The target is cytidylate kinase from Bacillota.

Target sequence: MDKTHGIIIFGANGSGKTTLGRELAGLLGFRHMDIEDYYFEKSEIPYTVKRSRKDCLELMLSDIEKYGSFVITAVTGDFGDEIQRLYELAVGITAPHEVRMSRIKQRSREKYGDRVCKGGDMYEQEQQFFDFAAARSLSGIGEWAETLTCPVMYVDGTVDWHINAAAIAERFSALIKDRDEM

Starting minibinder: MSEEEYRKLRERIKKELEEQIEEFFSEEEKEFARFLIERALEAVKKIEEELSPEEIEARLRFVFGRIFELIYGY

Here is the predicted structure of the unmutated complex.
Amino acid sequence: MDKTHGIIIFGANGSGKTTLGRELAGLLGFRHMDIEDYYFEKSEIPYTVKRSRKDCLELMLSDIEKYGSFVITAVTGDFGDEIQRLYELAVGITAPHEVRMSRIKQRSREKYGDRVCKGGDMYEQEQQFFDFAAARSLSGIGEWAETLTCPVMYVDGTVDWHINAAAIAERFSALIKDRDEM
Amino acid sequence: MSEEEYRKLRERIKKELEEQIEEFFSEEEKEFARFLIERALEAVKKIEEELSPEEIEARLRFVFGRIFELIYGY
């Protein structure tokens, strides 16, 4: 029986964690997981919420059992003891404040188009959203990471994701090789 | 739709979203989420006679979804 393997990629909004996590999961053959995929039910009305946090975590555990191995991307990986015990490598991704803010704004424009531009119906809301993201403290991310018992590595979110993914895959392979030799 | 029916719709959705805020967010995040939800409710109220009940609900849930994505995803 193959053992379940888990990687958590964590970091602030706009750090590049989602792209890196999705691509790394593809390279490893692991399931890429994000809590919002379990929280929001697929429907014709977007953002329809039907689940409690407990139910979301149970669905995540069910997918882990089904797919075997995972890459989670999140600001912090605080998803309860059952999931957190499965983390074999935690990857912190960082980027300068201005880079993160630029990426957040660009992603908003790419996803929502003219609605978030001046004159659009979501413009004021998105400005307040960007203000919150810019003012949000990052100290909680580090505090959460200090609770981890698995190895932690850090990567630079301004580096091409190919380079970061290769570094992560190499570190993960070394960790698994050492464990298997025991 | 009567003014009373609009009020009941807004209050039902607000209550549901406030319950989700309490379940998922830290105290700092709750303050931000409540602020944006209240602003969305005020915006909807100004034009609700031009919107169907489905459009009202979709607008309010969209605001919550963006907040959730910021806190957990992006």

All structures and binding effects described here are computed predictions, not measurements.

## Positions 28 and 63

What happens if the binder swaps glutamate 28 to phenylalanine and valine 63 to glutamate? The predicted effect is negative, so the starting design stays. Glu28 only grazes the target's Phe132, and Val63 its Gln125. The variant cannot be placed reliably on the target, which leaves no new contacts to explain the result.

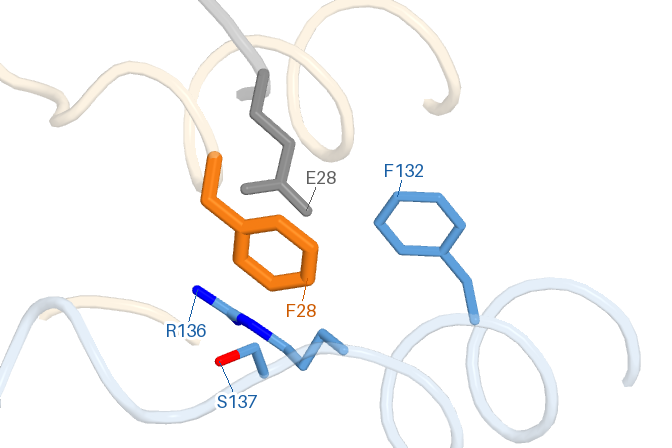
Glutamate 28 to phenylalanine, with the old side chain in gray, the new one in orange and target residues Phe132, Arg136 and Ser137 in blue. These views use one predicted model apiece and draw its polar contacts as dashes; some don't hold up in repeat predictions, and the text doesn't count them.

## Positions 24, 66 and 70

What about phenylalanine 24 to tryptophan, arginine 66 to glutamate and leucine 70 to lysine? Together they have a positive predicted effect, making this the best design so far.

The larger ring of Trp24 keeps the target's Tyr39 and Arg53 and also reaches Ile35 and Cys56. Binder Arg66 pairs with target Glu126, whereas Glu66 forms a salt bridge with target Lys111 and a hydrogen bond to Tyr112. Binder Lys70 takes over the bridge to Glu126, losing leucine's contact with target Phe132 but staying against Phe129. The charges appear to trade partners, though no single swap can take the credit.

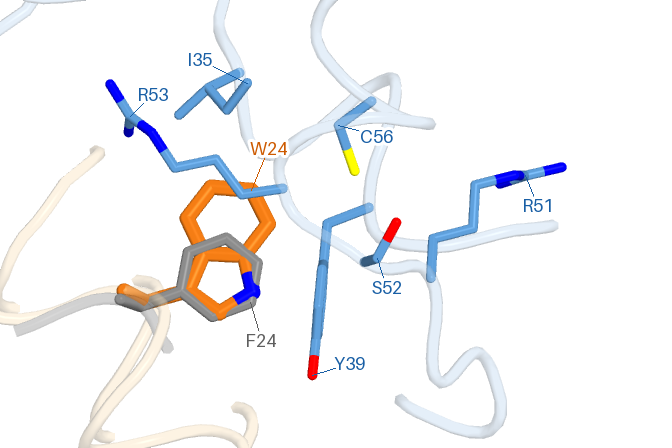
Phenylalanine 24 to tryptophan, beside target residues Ile35, Tyr39, Arg53 and Cys56.

## Positions 39 and 63

How does the binder respond to arginine 39 to lysine with valine 63 to phenylalanine? The predicted effect is strongly negative, and both swaps are dropped. Beforehand, Arg39 forms a salt bridge with target Glu124, while Val63 has no lasting target contact. No trustworthy complex emerges for the variant, so the cause remains open.

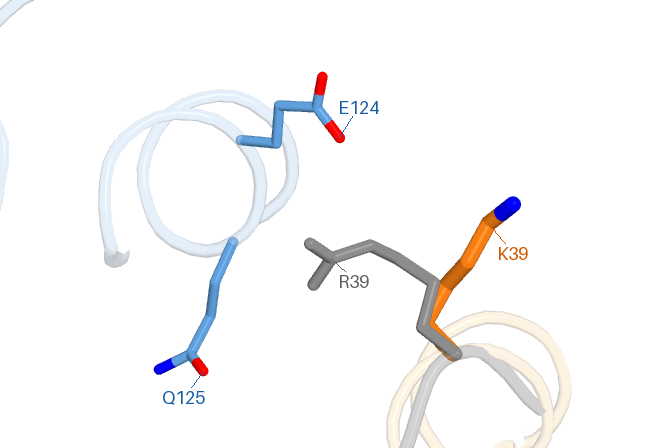
Arginine 39 to lysine, overlaid on the earlier design's pose near target residues Glu124 and Gln125.

## Position 36

What does leucine 36 to glutamine do? Its predicted effect is positive, and the swap is kept. Leucine simply rests against the target's Gln125. Glutamine preserves that contact and adds hydrogen bonds to the backbone of Gln125 and to target Gln128. An amide probably suits this polar patch better than a hydrocarbon does.

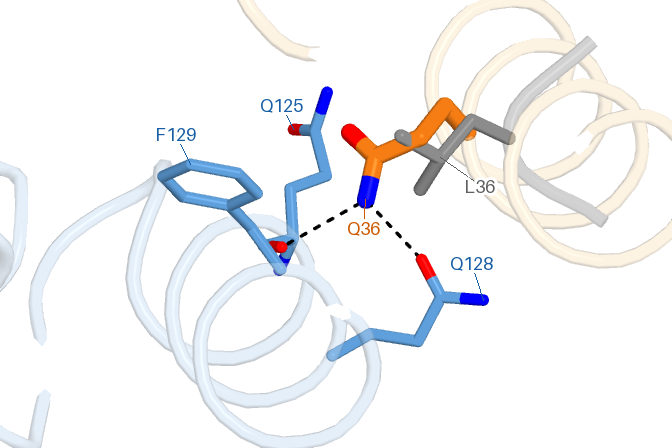
Leucine 36 to glutamine, with target residues Gln125, Gln128 and Phe129.

## Position 69

And glutamate 69 to isoleucine? The predicted effect is about neutral, so Glu69 stays. Isoleucine exchanges a salt bridge with the target's Lys111 for packing against its Glu36, Phe40 and Tyr47. Elsewhere, new packing appears while binder Gln20 and Glu23 lose hydrogen bonds. The gains and losses may simply cancel.

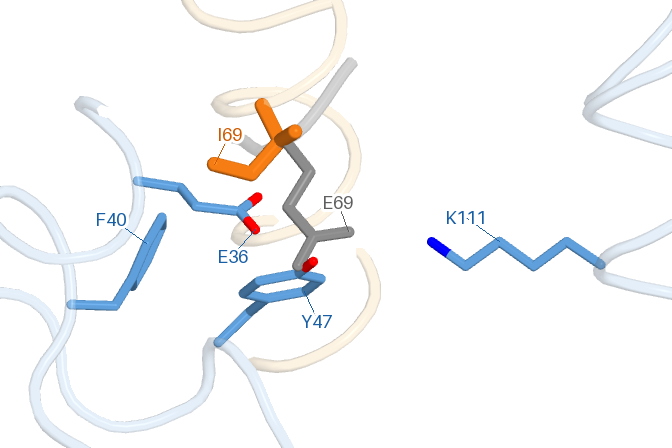
Glutamate 69 to isoleucine, among target residues Glu36, Phe40, Tyr47 and Lys111.

## Position 72

How does tyrosine 72 to lysine fare? It has a negative predicted effect and is set aside. Tyr72 lies against the target's Ile35, but lysine settles on its Tyr39 instead. Binder Trp24 also loses Ile35, and Gln20 moves its hydrogen bond from target Tyr39 to Lys50. Uncovering the hydrophobic Ile35 is a plausible cost.

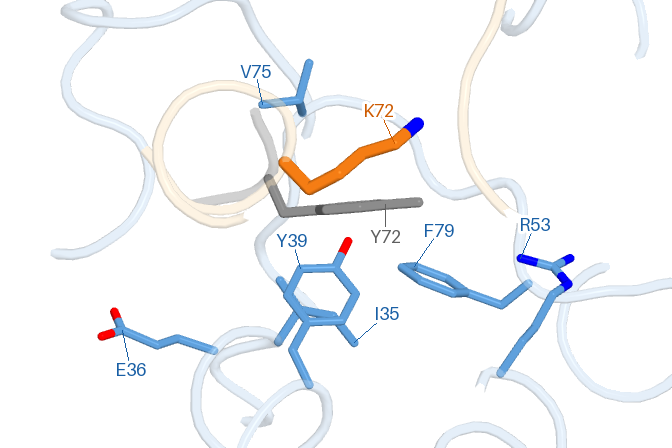
Tyrosine 72 to lysine, near target residues Ile35, Tyr39 and Phe79.

## Position 20

What comes of swapping glutamine 20 to phenylalanine? The effect is predicted to be negative, and the binder keeps Gln20. Glutamine hydrogen-bonds to the target's Tyr39. The phenyl ring touches both Tyr39 and target Lys50 but cannot make that bond, which suggests that the polar link matters more here than added packing.

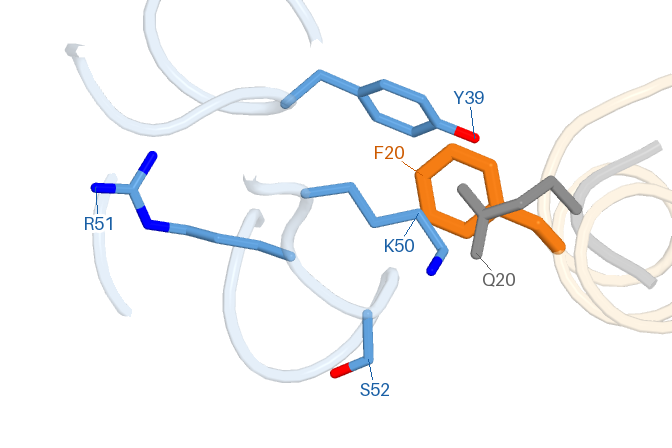
Glutamine 20 to phenylalanine, beside target residues Tyr39 and Lys50.

## Positions 28 and 74

What if glutamate 28 to tyrosine is paired with tyrosine 74 to tryptophan? The predicted effect is positive, and both enter the best design so far.

In the second helix, Glu28 touches the target's Phe132. Tyr28 extends to Ala135 and Arg136 as well, hydrogen-bonding to the backbones of Phe132 and Arg136. At the binder's tail, Tyr74 leans on target Arg107, while the broader Trp74 also meets Ile104, Ser108, Tyr112 and Phe129 and makes a backbone hydrogen bond with target Gly14.

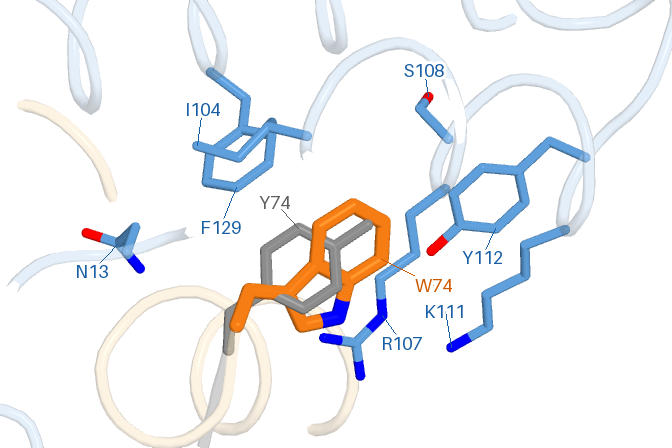
Tyrosine 74 to tryptophan, among target residues Ile104, Arg107, Ser108, Tyr112 and Phe129.

## Position 74

What does the reverse swap, tryptophan 74 to tyrosine, do alone? Its predicted effect is negative, so Trp74 remains. Tyrosine holds on to the target's Arg107 and Phe129 but loses Ile104, Ser108 and Tyr112, and its backbone bonds to target Lys17 instead of Gly14. This variant isolates a contribution from tryptophan, probably because its double ring fills the site more fully.

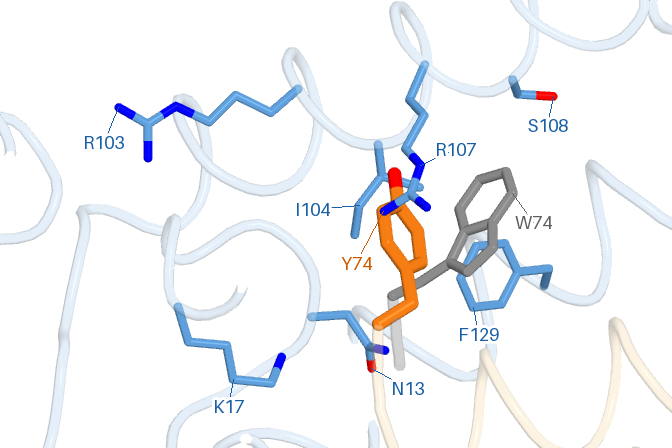
Tryptophan 74 to tyrosine, with target residues Lys17, Ile104, Arg107 and Phe129.

## Positions 35, 62 and 74

How do phenylalanine 35 to glutamate, phenylalanine 62 to glycine and tryptophan 74 to tyrosine fare together? They have a large negative predicted effect, and none is kept. Phe35 sits against target Gln128 and Phe62 against target Tyr47, partners their replacements hardly reach. Tyr74 again covers less of the target than tryptophan. Lost aromatic packing is a likely cause, though each swap's share is unknown.

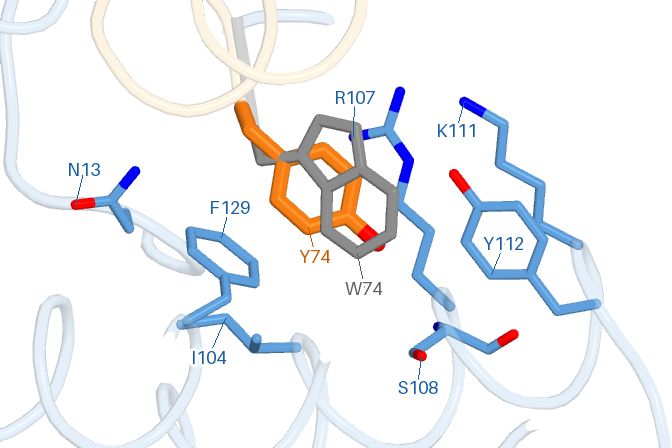
Tryptophan 74 to tyrosine, near target residues Arg107, Ser108, Tyr112 and Phe129.

## Position 72 in a new setting

With Tyr28 and Trp74 now in the binder, what does tyrosine 72 to lysine do? This time the predicted effect is roughly neutral, and Tyr72 stays. Lysine here preserves tyrosine's contact with target Ile35, presumably through its hydrocarbon stem. That fits the idea that losing Ile35 hurts the earlier lysine variant, and it shows how a swap can depend on its surroundings.

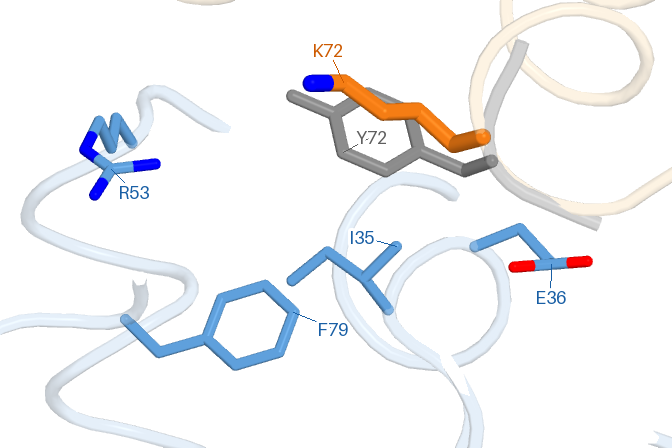
Tyrosine 72 to lysine, with target residues Ile35, Glu36, Arg53 and Phe79.

## Positions 20, 36 and 62

What follows from glutamine 20 to leucine, glutamine 36 to alanine and phenylalanine 62 to methionine? A strongly negative predicted effect rules the variant out. Leu20 touches target Lys50 but gives up the hydrogen bond to Tyr39, and Ala36 loses the bonds to target Gln125 and Gln128. Met62 retains the target's Tyr47 and adds Pro46. The missing amides may be responsible, in line with the single swaps at positions 20 and 36.

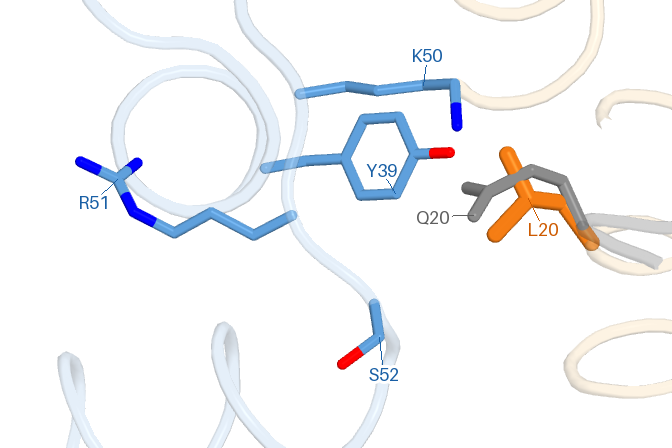
Glutamine 20 to leucine, near target residues Tyr39 and Lys50.

## Position 73

What happens with glycine 73 to threonine? The predicted effect is negligible, leaving the best design so far unchanged. Glycine only brushes the target's Lys17, Thr18, Glu36 and Arg107. Threonine gains a backbone hydrogen bond to Thr18, perhaps offset by binder Trp74 losing touch with target Tyr112.

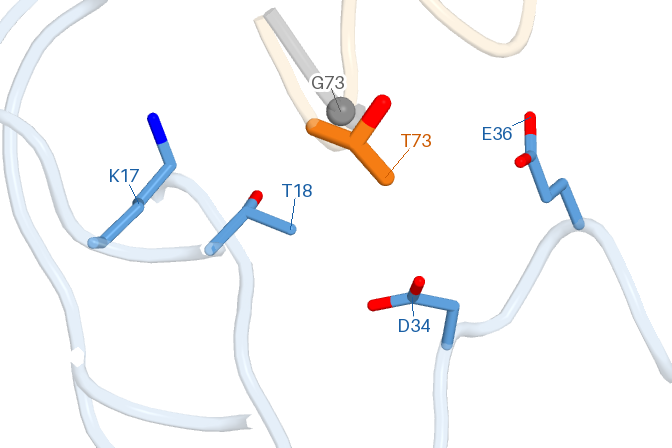
Glycine 73 to threonine, beside target residues Lys17, Thr18, Asp34 and Glu36.

## Positions 36 and 66

How about glutamine 36 to glutamate with glutamate 66 to arginine? The predicted effect is sharply negative, and neither is carried forward. Gln36 hydrogen-bonds to the target's Gln125 and Gln128, and Glu66 to its Tyr112, but the variant's placement is too uncertain to show what replaces these links. Possibly glutamate's inability to donate a hydrogen bond matters, or arginine is repelled by target Lys111.

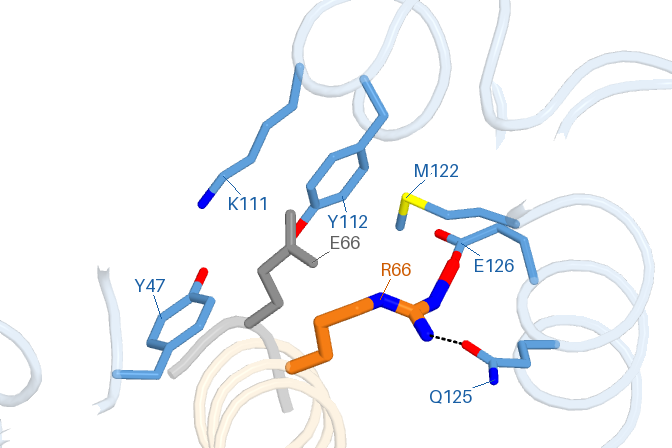
Glutamate 66 to arginine, with target residues Tyr47, Lys111, Tyr112 and Glu126.

## Position 73 again

What does glycine 73 to lysine do? The predicted effect is positive, and the swap joins the best design so far. Where glycine makes only glancing contact, lysine forms salt bridges with the target's Asp34 and Glu36, and its backbone hydrogen-bonds to target Thr18 and Arg107.

Threonine also bonds to Thr18 without a clear benefit, so the charge pairing is a likely explanation, despite the target's positive Arg22 nearby. The whole binder shifts too, bringing its Glu23 into a salt bridge with target Lys50 and its Trp24 onto target Leu57, so the gain may not be purely local.

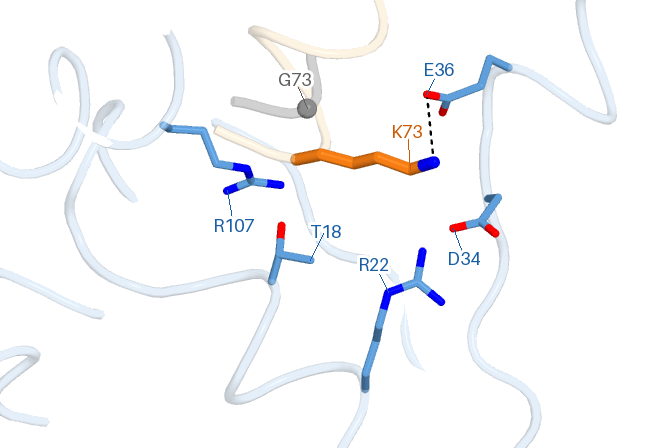
Glycine 73 to lysine, among target residues Thr18, Arg22, Asp34, Glu36 and Arg107.

## What this target wants

The Lys73 variant is the best design overall, with a confidently modelled interface and a large positive predicted effect relative to the start. It carries Trp24, Tyr28, Gln36, Glu66, Lys70, Lys73 and Trp74.

Final sequence: MSEEEYRKLRERIKKELEEQIEEWFSEYEKEFARFQIERALEAVKKIEEELSPEEIEARLRFVFGEIFEKIYKW

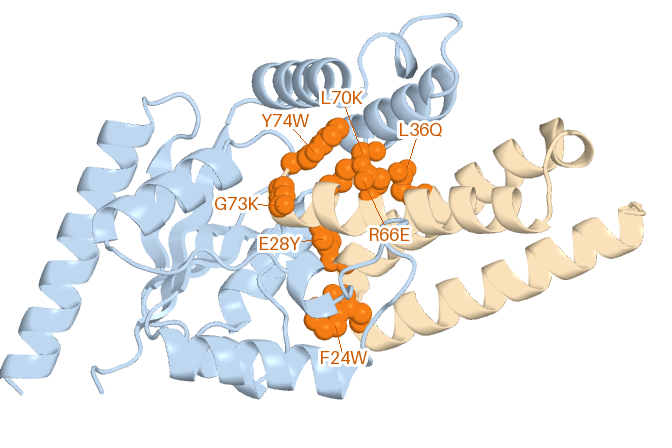
The whole final complex, with the target in pale blue, the binder in pale orange and side chains that differ from the start as orange spheres.

The predictions most directly favor tryptophan at binder position 74, against the target's Ile104, Arg107 and Phe129, and lysine at 73, facing its Asp34 and Glu36. They also favor glutamine at 20, bonded to target Tyr39, and at 36, although the Gln36 contacts are no longer evident in the shifted final complex.

With support only from combined swaps, they favor large aromatics at binder positions 24 and 28, an acid at 66 facing target Lys111 and a base at 70 facing target Glu126. Binder position 69 tolerates isoleucine, while 72 seems to need a side chain that stays on target Ile35.

The predictions argue against replacing either glutamine with a nonpolar residue or shrinking Trp74 to tyrosine. Removing the binder's rings at 35 and 62, or changing Arg39 or Val63, also calls for caution, though those swaps appear only alongside others.